User: The target is the TrmE-type G domain of the probable tRNA modification GTPase MnmE from Cyanidium caldarium.

Target sequence: GTKVCIIGKPNVGKSSLLNAIAKRECSIVTNFPGTTRDIVSFETMLGNTLVRLYDTAGIRQSVDEIEKIGISKTELFVDECQIVFFVLDAIQGLSSEDSVIFNKLNLMNKNFVILINKIDKKVQRKIDEIYETLKCSNRRIIEVSAIKNIGLEKLNNCILDLSS

Starting minibinder: SPSEARLMRLVRRIFRVLGVPSSVAAELERAVRELVSKRMSEEDFRRRVEELAKGEDPRVAKLIFILVEIYKIFNN

Computed backbone of the complex, before any changes:
């Protein structure tokens, strides 16, 4: 199936978002324990497309040596996926760390969609700043709340558009 | 395969950054390809990489093992 990565800075709700999608679709979650930290993934249907979603939030400390040779953890995992869910925080808005990830995704010419999570607790000025900064990227932006299960149904159409 | 090509590109970056001589690099690339194609067991692969990288930066073998492990997670 189509491999999808969920990426973003710490505490944007990546794991909550993955869990909310899994519950909605009755999915099987897989952990990969080993020499690296656990990577959570599951297979599910988003619309009529079979996908495998990966949460790449954590890697064992020993993998930091990869970054010392110029390979970011984001680059390492994103290269393996066809589609990226790039998660932002509706409370905190767009940070410099988010901008680094965004620029990396563009340089890698990846198919990605921007998910603004925590929309149930949004700070409207921060949302406006996200749209103002990213409006000319022509990337789809979807407002969601993992906790309140808001907006997740829109991911089906997003996957179809990016898969074609 | 696109995933194998990607793995080999990252492995070559290790060689470039850490200054691995081309003769050693070629043998290490061959070992990685043999593992990926299942012509070499994981145990034999680890031993071969450790032997080939013995005179090189200690990080060479370590980083190759990490990249191969990540490859397996996405291509199991």
């Amino acid at each position: 199936g189509t491999k999808v990565c969920i990426i973003g800075k710490p505490n944007v709700g990546k794991s909550s978002l993955l869990n909310a999608i899994a519950k909605r679709e009755c999915s099987i979650v897989t952990n990969f324990p080993g020499t690296t930290r656990d990577i959570v993934s599951f297979e599910t249907m988003l619309g009529n497309t079979l996908v495998r979603l990966y949460d790449t939030a954590g890697i064992r400390q020993s993998v930091d040596e990869i970054e010392k040779i110029g390979i970011s953890k984001t680059e390492l995992f994103v290269d393996e996926c066809q589609i990226v869910f790039f998660v932002l925080d509706a409370i905190q808005g767009l940070s410099s760390e988010d901008s680094v990830i965004f620029n990396k995704l563009n340089l890698m010419n990846k198919n990605f969609v921007i998910l603004i999570n925590k929309i149930d607790k949004k700070v409207q000025r921060k949302i406006d700043e996200i749209y103002e900064t990213l409006k000319c990227s022509n990337r789809r932006i979807i407002e969601v709340s993992a906790i309140k299960n808001i907006g997740l149904e829109k991911l089906n159409n997003c996957i179809l558009d990016l898969s074609s | 395969s696109p995933s194998e090509a990607r793995l080999m590109r990252l492995v070559r970056r290790i060689f470039r950054v850490l200054g691995v001589p081309s003769s050693v690099a070629a043998e290490l690339e061959r070992a990685v390809r043999e593992l990926v194609s299942k012509r070499m067991s994981e145990e034999d692969f680890r031993r071969r990489v450790e032997e080939l990288a013995k005179g090189e930066d200690p990080r060479v073998a370590k980083l190759i093992f990490i990249l191969v492990e990540i490859y397996k997670i996405f291509n199991n």

All structures and effects on binding are computer predictions rather than measurements.

The first trial makes E56L and L63F in the binder. What happens?

Reply: E56 sits in a loop with no steady target contact, while L63, on helix 4, rests against target E65, I66 and I69. The pair is predicted to leave binding about the same. L56 makes no lasting contact either, and F63 meets the same three residues, suggesting that this patch accepts a ring as well as an aliphatic chain. The starting design remains the baseline.

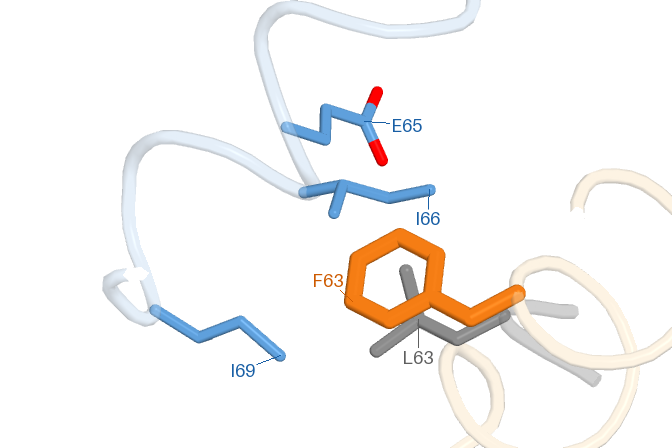
L63F beside target E65, I66 and I69, with the old side chain in gray, the new one in orange and target residues in blue. Throughout, dashed lines are the polar contacts of just the one model drawn; the text follows the consensus of the predictions, so the two can differ.

User: What about K62G with I70M?

Reply: On helix 4, K62 forms a salt bridge with target E65, and I70 lies against target L76 and F77. These mutations are predicted to impair binding and are dropped. M70 keeps both partners and adds target T36, but G62 loses the salt bridge. That loss, glycine's tendency to loosen helices or methionine's flexibility could each contribute.

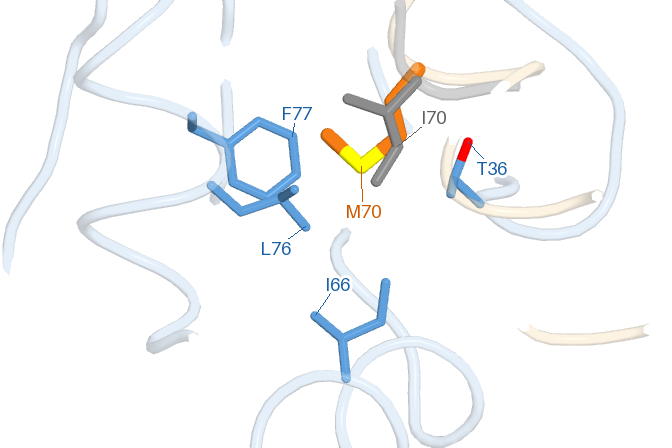
I70M with target T36, I66, L76 and F77.

User: How do L63W and E69Y fare?

Reply: L63 covers target E65, I66 and I69, while E69, further along helix 4, only grazes target T35. Predicted binding hardly moves, so the baseline stays. W63 keeps target I66 and I69 but loses E65, and Y69 hydrogen-bonds to the target backbone at F32, P33 and G34. The added bonds bring no evident net benefit.

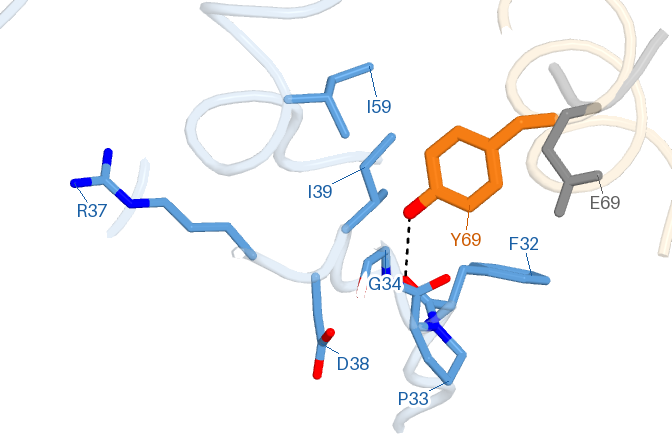
E69Y among target F32, P33, G34 and I59.

User: And R6D together with N75H?

Reply: R6, on helix 1, hydrogen-bonds to the backbone of target D79 and forms a salt bridge with target E80. N75, on helix 4, hydrogen-bonds to target K3. The combination is predicted to impair binding and is set aside. The binder cannot be placed reliably, so its new contacts are unknown. Aspartate may be repelled by the two acidic target residues, though N75H could also matter.

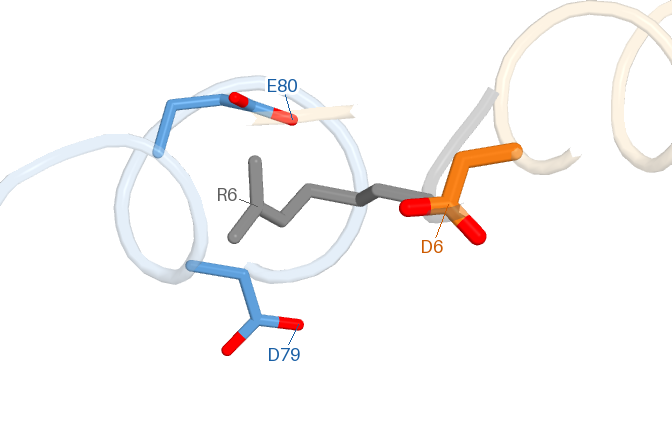
R6D with target D79 and E80.

User: What if the mutations are R6Y and V17L?

Reply: Both are on helix 1, where R6 engages target D79 and E80 and V17 touches target I69. No real change in binding is predicted, and neither is kept. Y6 gives up the salt bridge but lies against target E75 and D79 and bonds to the backbone of E75, which may compensate. L17 still reaches target I69.

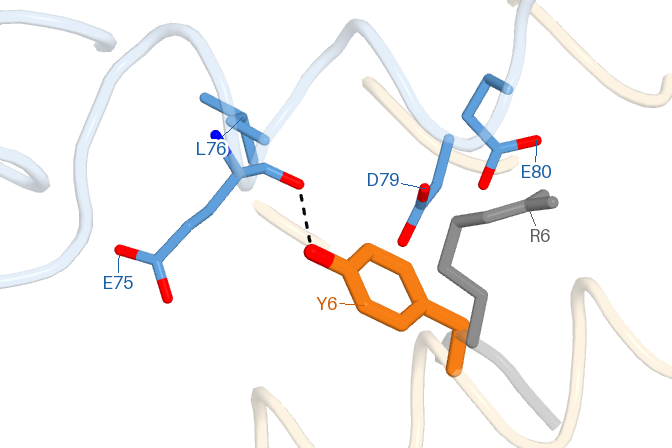
R6Y near target E75, L76, D79 and E80.

User: What do V17A and I73A do?

Reply: V17 touches target I69, and I73, on helix 4, sits against target F32 and I39. Together they are predicted to improve binding greatly, and this design becomes the baseline. Both alanines keep those partners, while binder E69 gains a hydrogen bond to target T35 and binder I70 reaches target I39. Smaller side chains may let the helices settle closer, and alanine itself favors helix formation. The trial does not separate the two contributions.

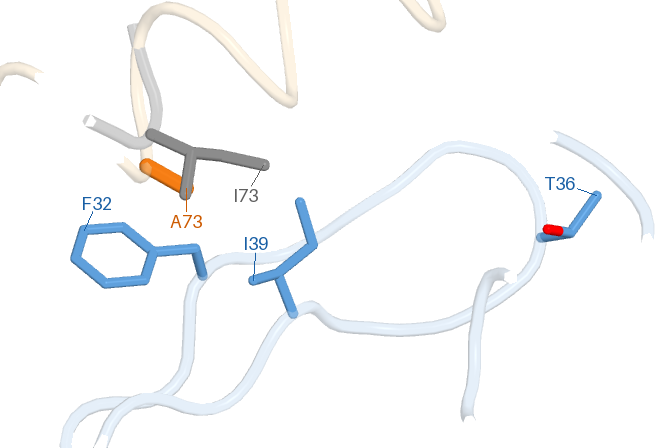
I73A beside target F32, T36 and I39.

User: How about I14L alone?

Reply: I14, on helix 1, contacts target I69. Binding is expected to stay much the same, so the baseline holds. L14 touches the same residue, and the two equally sized hydrophobic side chains seem interchangeable here.

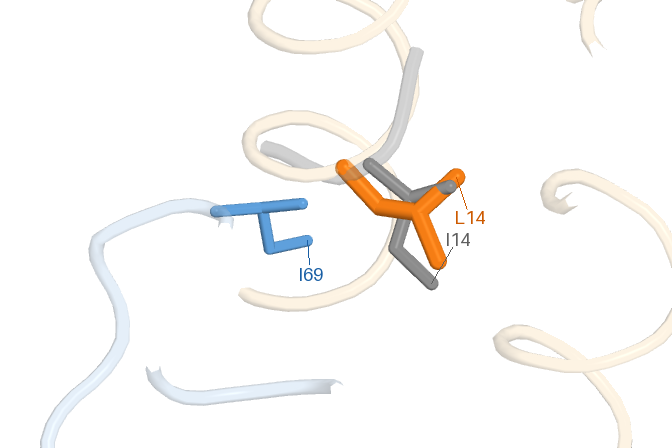
I14L next to target I69.

User: What comes of pairing L63F with K72N?

Reply: L63 lies on target E65, I66 and I69, and K72, also on helix 4, just brushes target F32. This pair is predicted to improve binding, and both mutations join the baseline. Each new residue keeps its predecessor's contacts, while binder E69 trades a backbone hydrogen bond at target T35 for one at D38. The contacts offer no clear explanation. L63F brought no gain alongside E56L on an earlier baseline, so the ring alone cannot be credited.

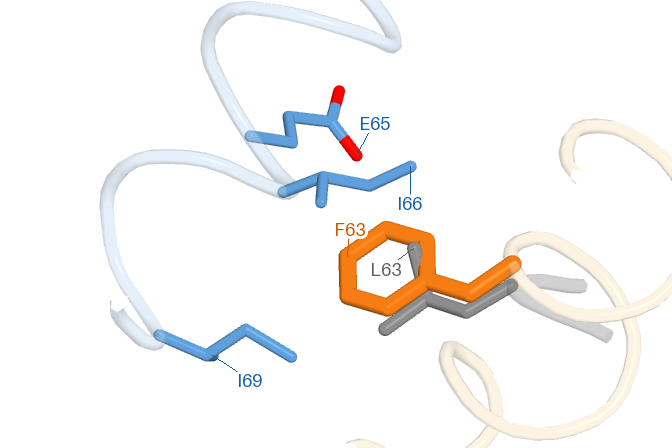
L63F against target E65, I66 and I69.

User: And K62R with I66W?

Reply: K62 pairs with target E65, and binder I66, a turn along helix 4, nestles against target S62 and I66. The mutations are predicted to impair binding severely and are discarded. R62 preserves the salt bridge, and W66 keeps both partners and adds target E65, but binder I70 loses target I39. The bulky tryptophan may wedge the helix out of position, although its effect is not isolated.

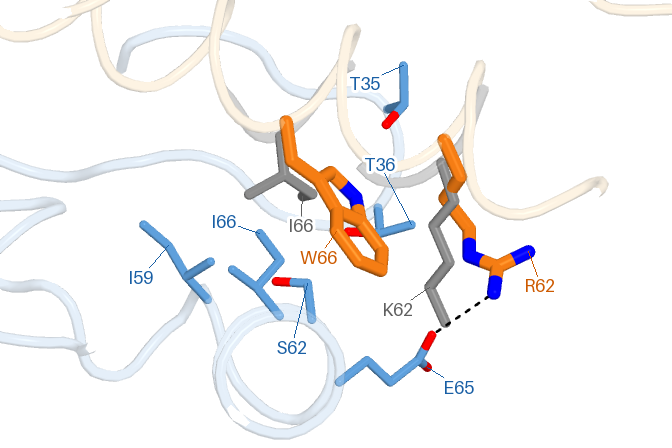
I66W and K62R with target I59, S62, E65 and I66.

User: What is the effect of E69K and F74P?

Reply: E69 hydrogen-bonds to target T36 and the backbone of D38. F74, on helix 4, sits among target C5, Y54, F77, E80 and C81, with a backbone hydrogen bond to target K3. This trial is predicted to impair binding sharply, leaving the baseline in place. No dependable arrangement of the complex emerges. Proline removes the aromatic ring and probably distorts the helix, and the charge reversal may add to the damage.

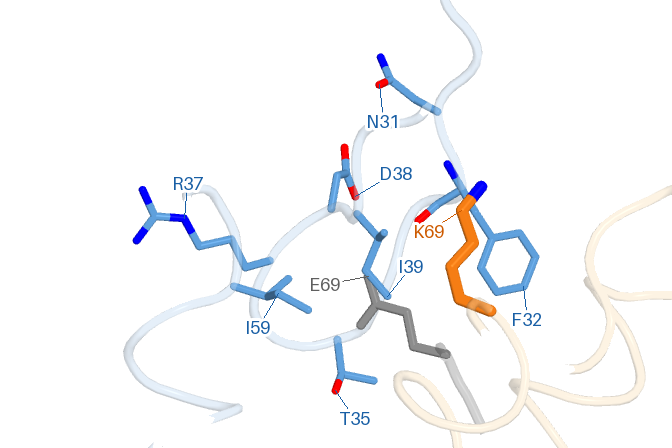
E69K with target T35, R37, D38 and I39.

User: What does I64V do?

Reply: I64 is on helix 4 but has no persistent contact with the target. Modelled binding is essentially unchanged, and the mutation is not kept. V64 also stays out of the interface, which is probably why losing one carbon matters little.

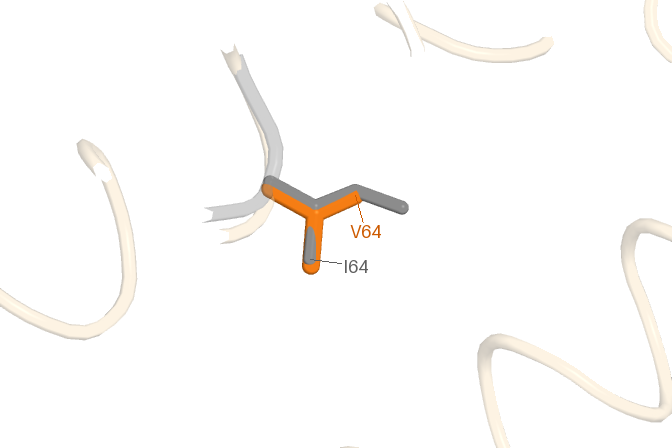
I64V, with no target residue near enough to draw.

User: And E42S?

Reply: E42, on helix 3, has no regular partner on the target. The prediction is for similar binding, so the baseline stands. S42 skims target G34 and seems too peripheral to have much influence.

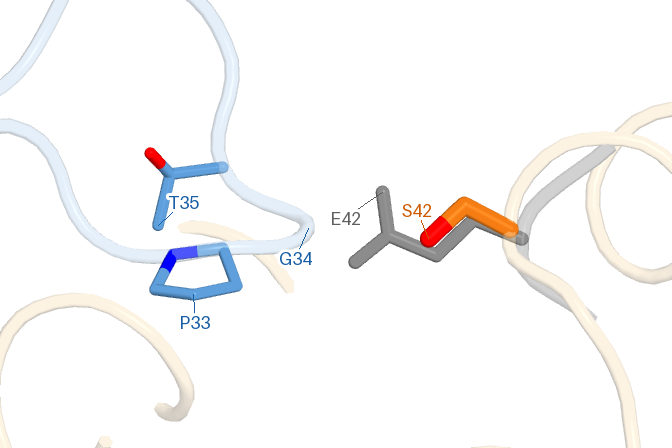
E42S near target P33, G34 and T35.

User: How does N76V turn out?

Reply: N76, the binder's terminal residue, lightly touches target F32. The swap is predicted to make little difference to binding and is left out. V76 finds no steady contact, so its hydrophobic surface probably goes unused.

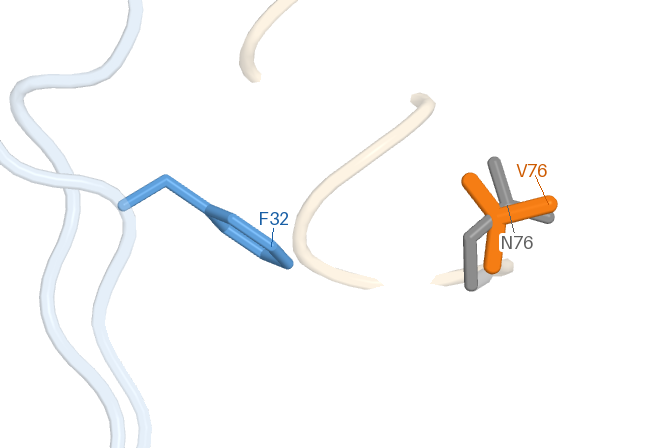
N76V with target F32.

User: What happens with S3A and F74P?

Reply: S3, on helix 1, hydrogen-bonds to target E80, and F74 occupies the site around target C5, Y54 and F77. The pair is predicted to impair binding heavily and is not adopted. The binder's placement is too uncertain to read contacts from. Both trials containing F74P share this result, which points toward the proline, though neither tests it alone.

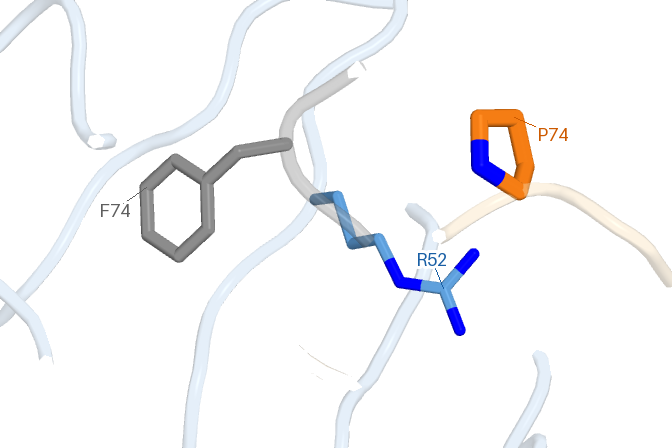
F74P near target R52, with the old binder laid onto the new pose.

User: What about I66T plus A73W?

Reply: Binder I66 meets target S62 and I66, and A73 meets target F32 and I39. These changes are predicted to impair binding by a wide margin, so the baseline is retained. T66 keeps its partners and adds a hydrogen bond to target S62. W73 lands on a different set, target V40, Y54, I59 and F77, suggesting that it cannot fit where alanine sat. Placing polar threonine against target I66 may also carry a cost.

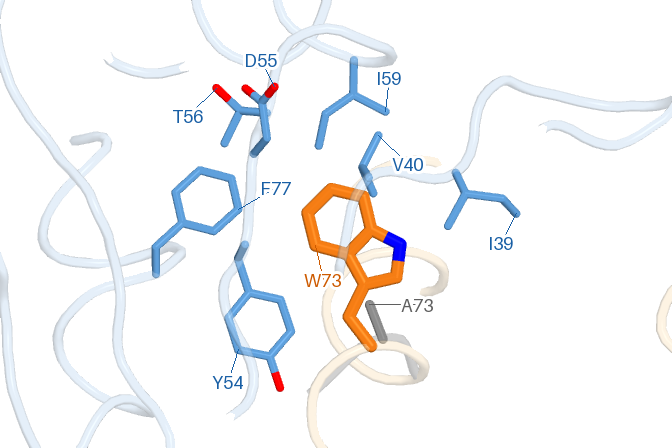
A73W among target I39, V40, Y54, I59 and F77.

User: How do R13N and N76R compare with the baseline?

Reply: R13, on helix 1, bonds to the backbone of target G70, leans on I71 and forms a salt bridge with E75. Binder N76 grazes target F32. Predicted binding comes out about level, and neither is carried forward. N13 retains only target I71, while R76 settles against target F32 and binder R9 gains a salt bridge with target D79. Either R13's polar contacts are dispensable or the gains offset their loss.

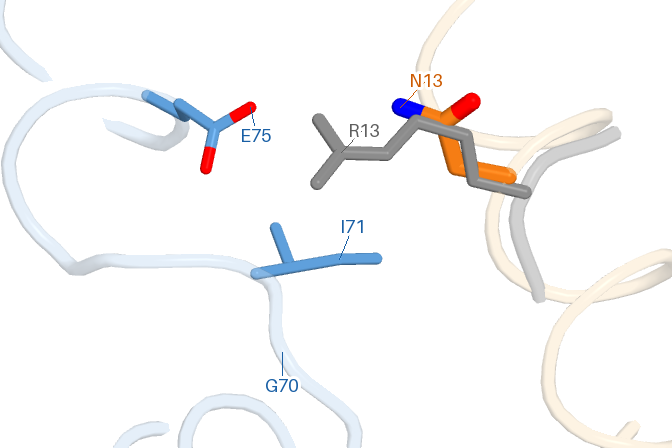
R13N beside target G70, I71 and E75.

User: And I66V by itself?

Reply: Binder I66 rests on target S62 and I66. Valine is predicted to improve binding slightly and enters the baseline. V66 keeps both partners, and no contacts change elsewhere. It may simply fit a tight spot more comfortably, being one carbon smaller but still hydrophobic.

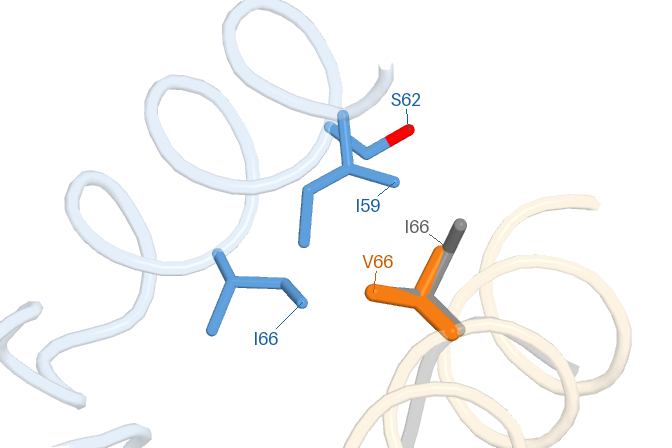
I66V with target I59, S62 and I66.

User: What follows from S23G and F63H?

Reply: S23, on helix 2, makes no steady target contact, while F63 covers target E65, I66 and I69. The computed effect on binding is negligible, so the baseline is unchanged. G23 stays out of contact and H63 meets the same three residues, further suggesting that this position tolerates varied side chains.

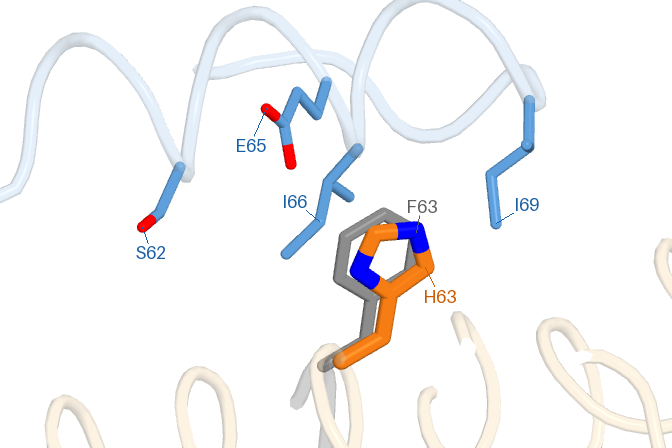
F63H against target S62, E65, I66 and I69.

User: What about R13N combined with I70W?

Reply: R13 engages target G70, I71 and E75, and I70 fits among target I39, I59, L76 and F77. The combination is predicted to impair binding strongly and is dropped. N13 only brushes target I71. W70 keeps target L76 and F77 and bonds to the backbone of L76, but loses I39 and I59. The salt bridge from binder K62 to target E65 also disappears. Since R13N was tolerated alongside N76R, an oversized tryptophan is the likelier cause.

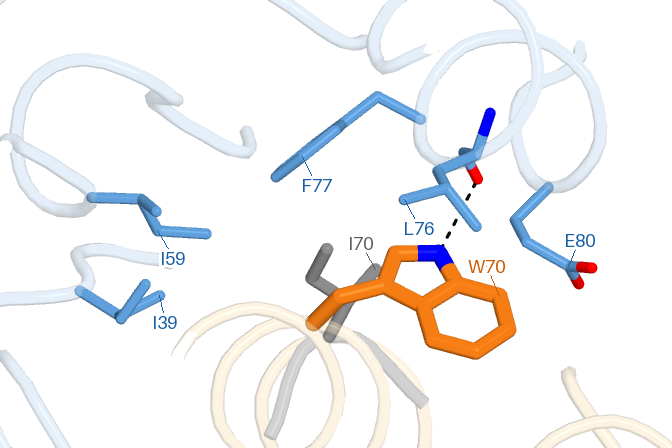
I70W among target I39, I59, L76, F77 and E80.

User: Which design comes out best overall?

Reply: The one carrying V17A, L63F, I66V, K72N and I73A, a set that is predicted to improve binding greatly over the start, with a confidently modelled interface.

Its sequence: SPSEARLMRLVRRIFRALGVPSSVAAELERAVRELVSKRMSEEDFRRRVEELAKGEDPRVAKFIFVLVEIYNAFNN

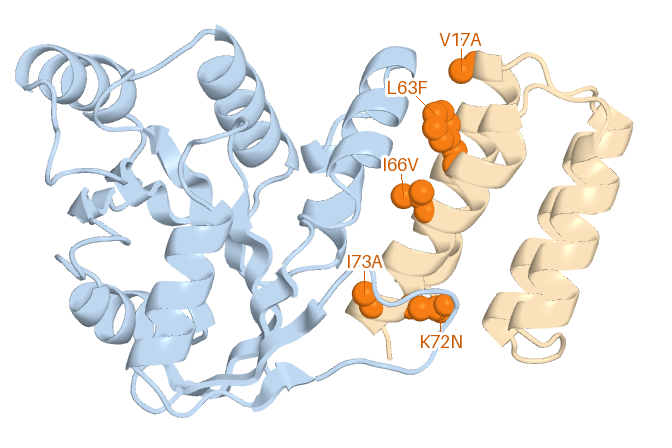
The whole final complex, with the target in pale blue, the binder in pale orange and side chains that differ from the start as orange spheres.

User: What does this target want from a binder?

Reply: The predictions favor a hydrophobic face on helix 4 with carefully sized side chains. Binder F74 supplies a ring for target C5, Y54 and F77, and binder I70 spans target I39, I59, L76 and F77. Beside these, smaller residues are favored: valine at 66, against target S62 and I66, and alanine at 73, against target I39. The gain with A73 is shared with A17 on helix 1, which faces target I69.

Polar contacts surround this core. Binder R6, R13 and K62 form salt bridges with target E80, E75 and E65, respectively, and binder E69 hydrogen-bonds to the target loop at T36, D38 and I39. There is some latitude here, since designs with Y6, N13 or Y69 hold level in predicted binding. Binder position 63 likewise accepts leucine or several kinds of ring.

The predictions argue against tryptophan at binder positions 66, 70 and 73 and proline at 74, and less strongly against aspartate at 6 and glycine at 62, though each of these comes paired with another mutation. Overall, they appear to favor a close fit along helix 4 over extra bulk or extra hydrogen bonds.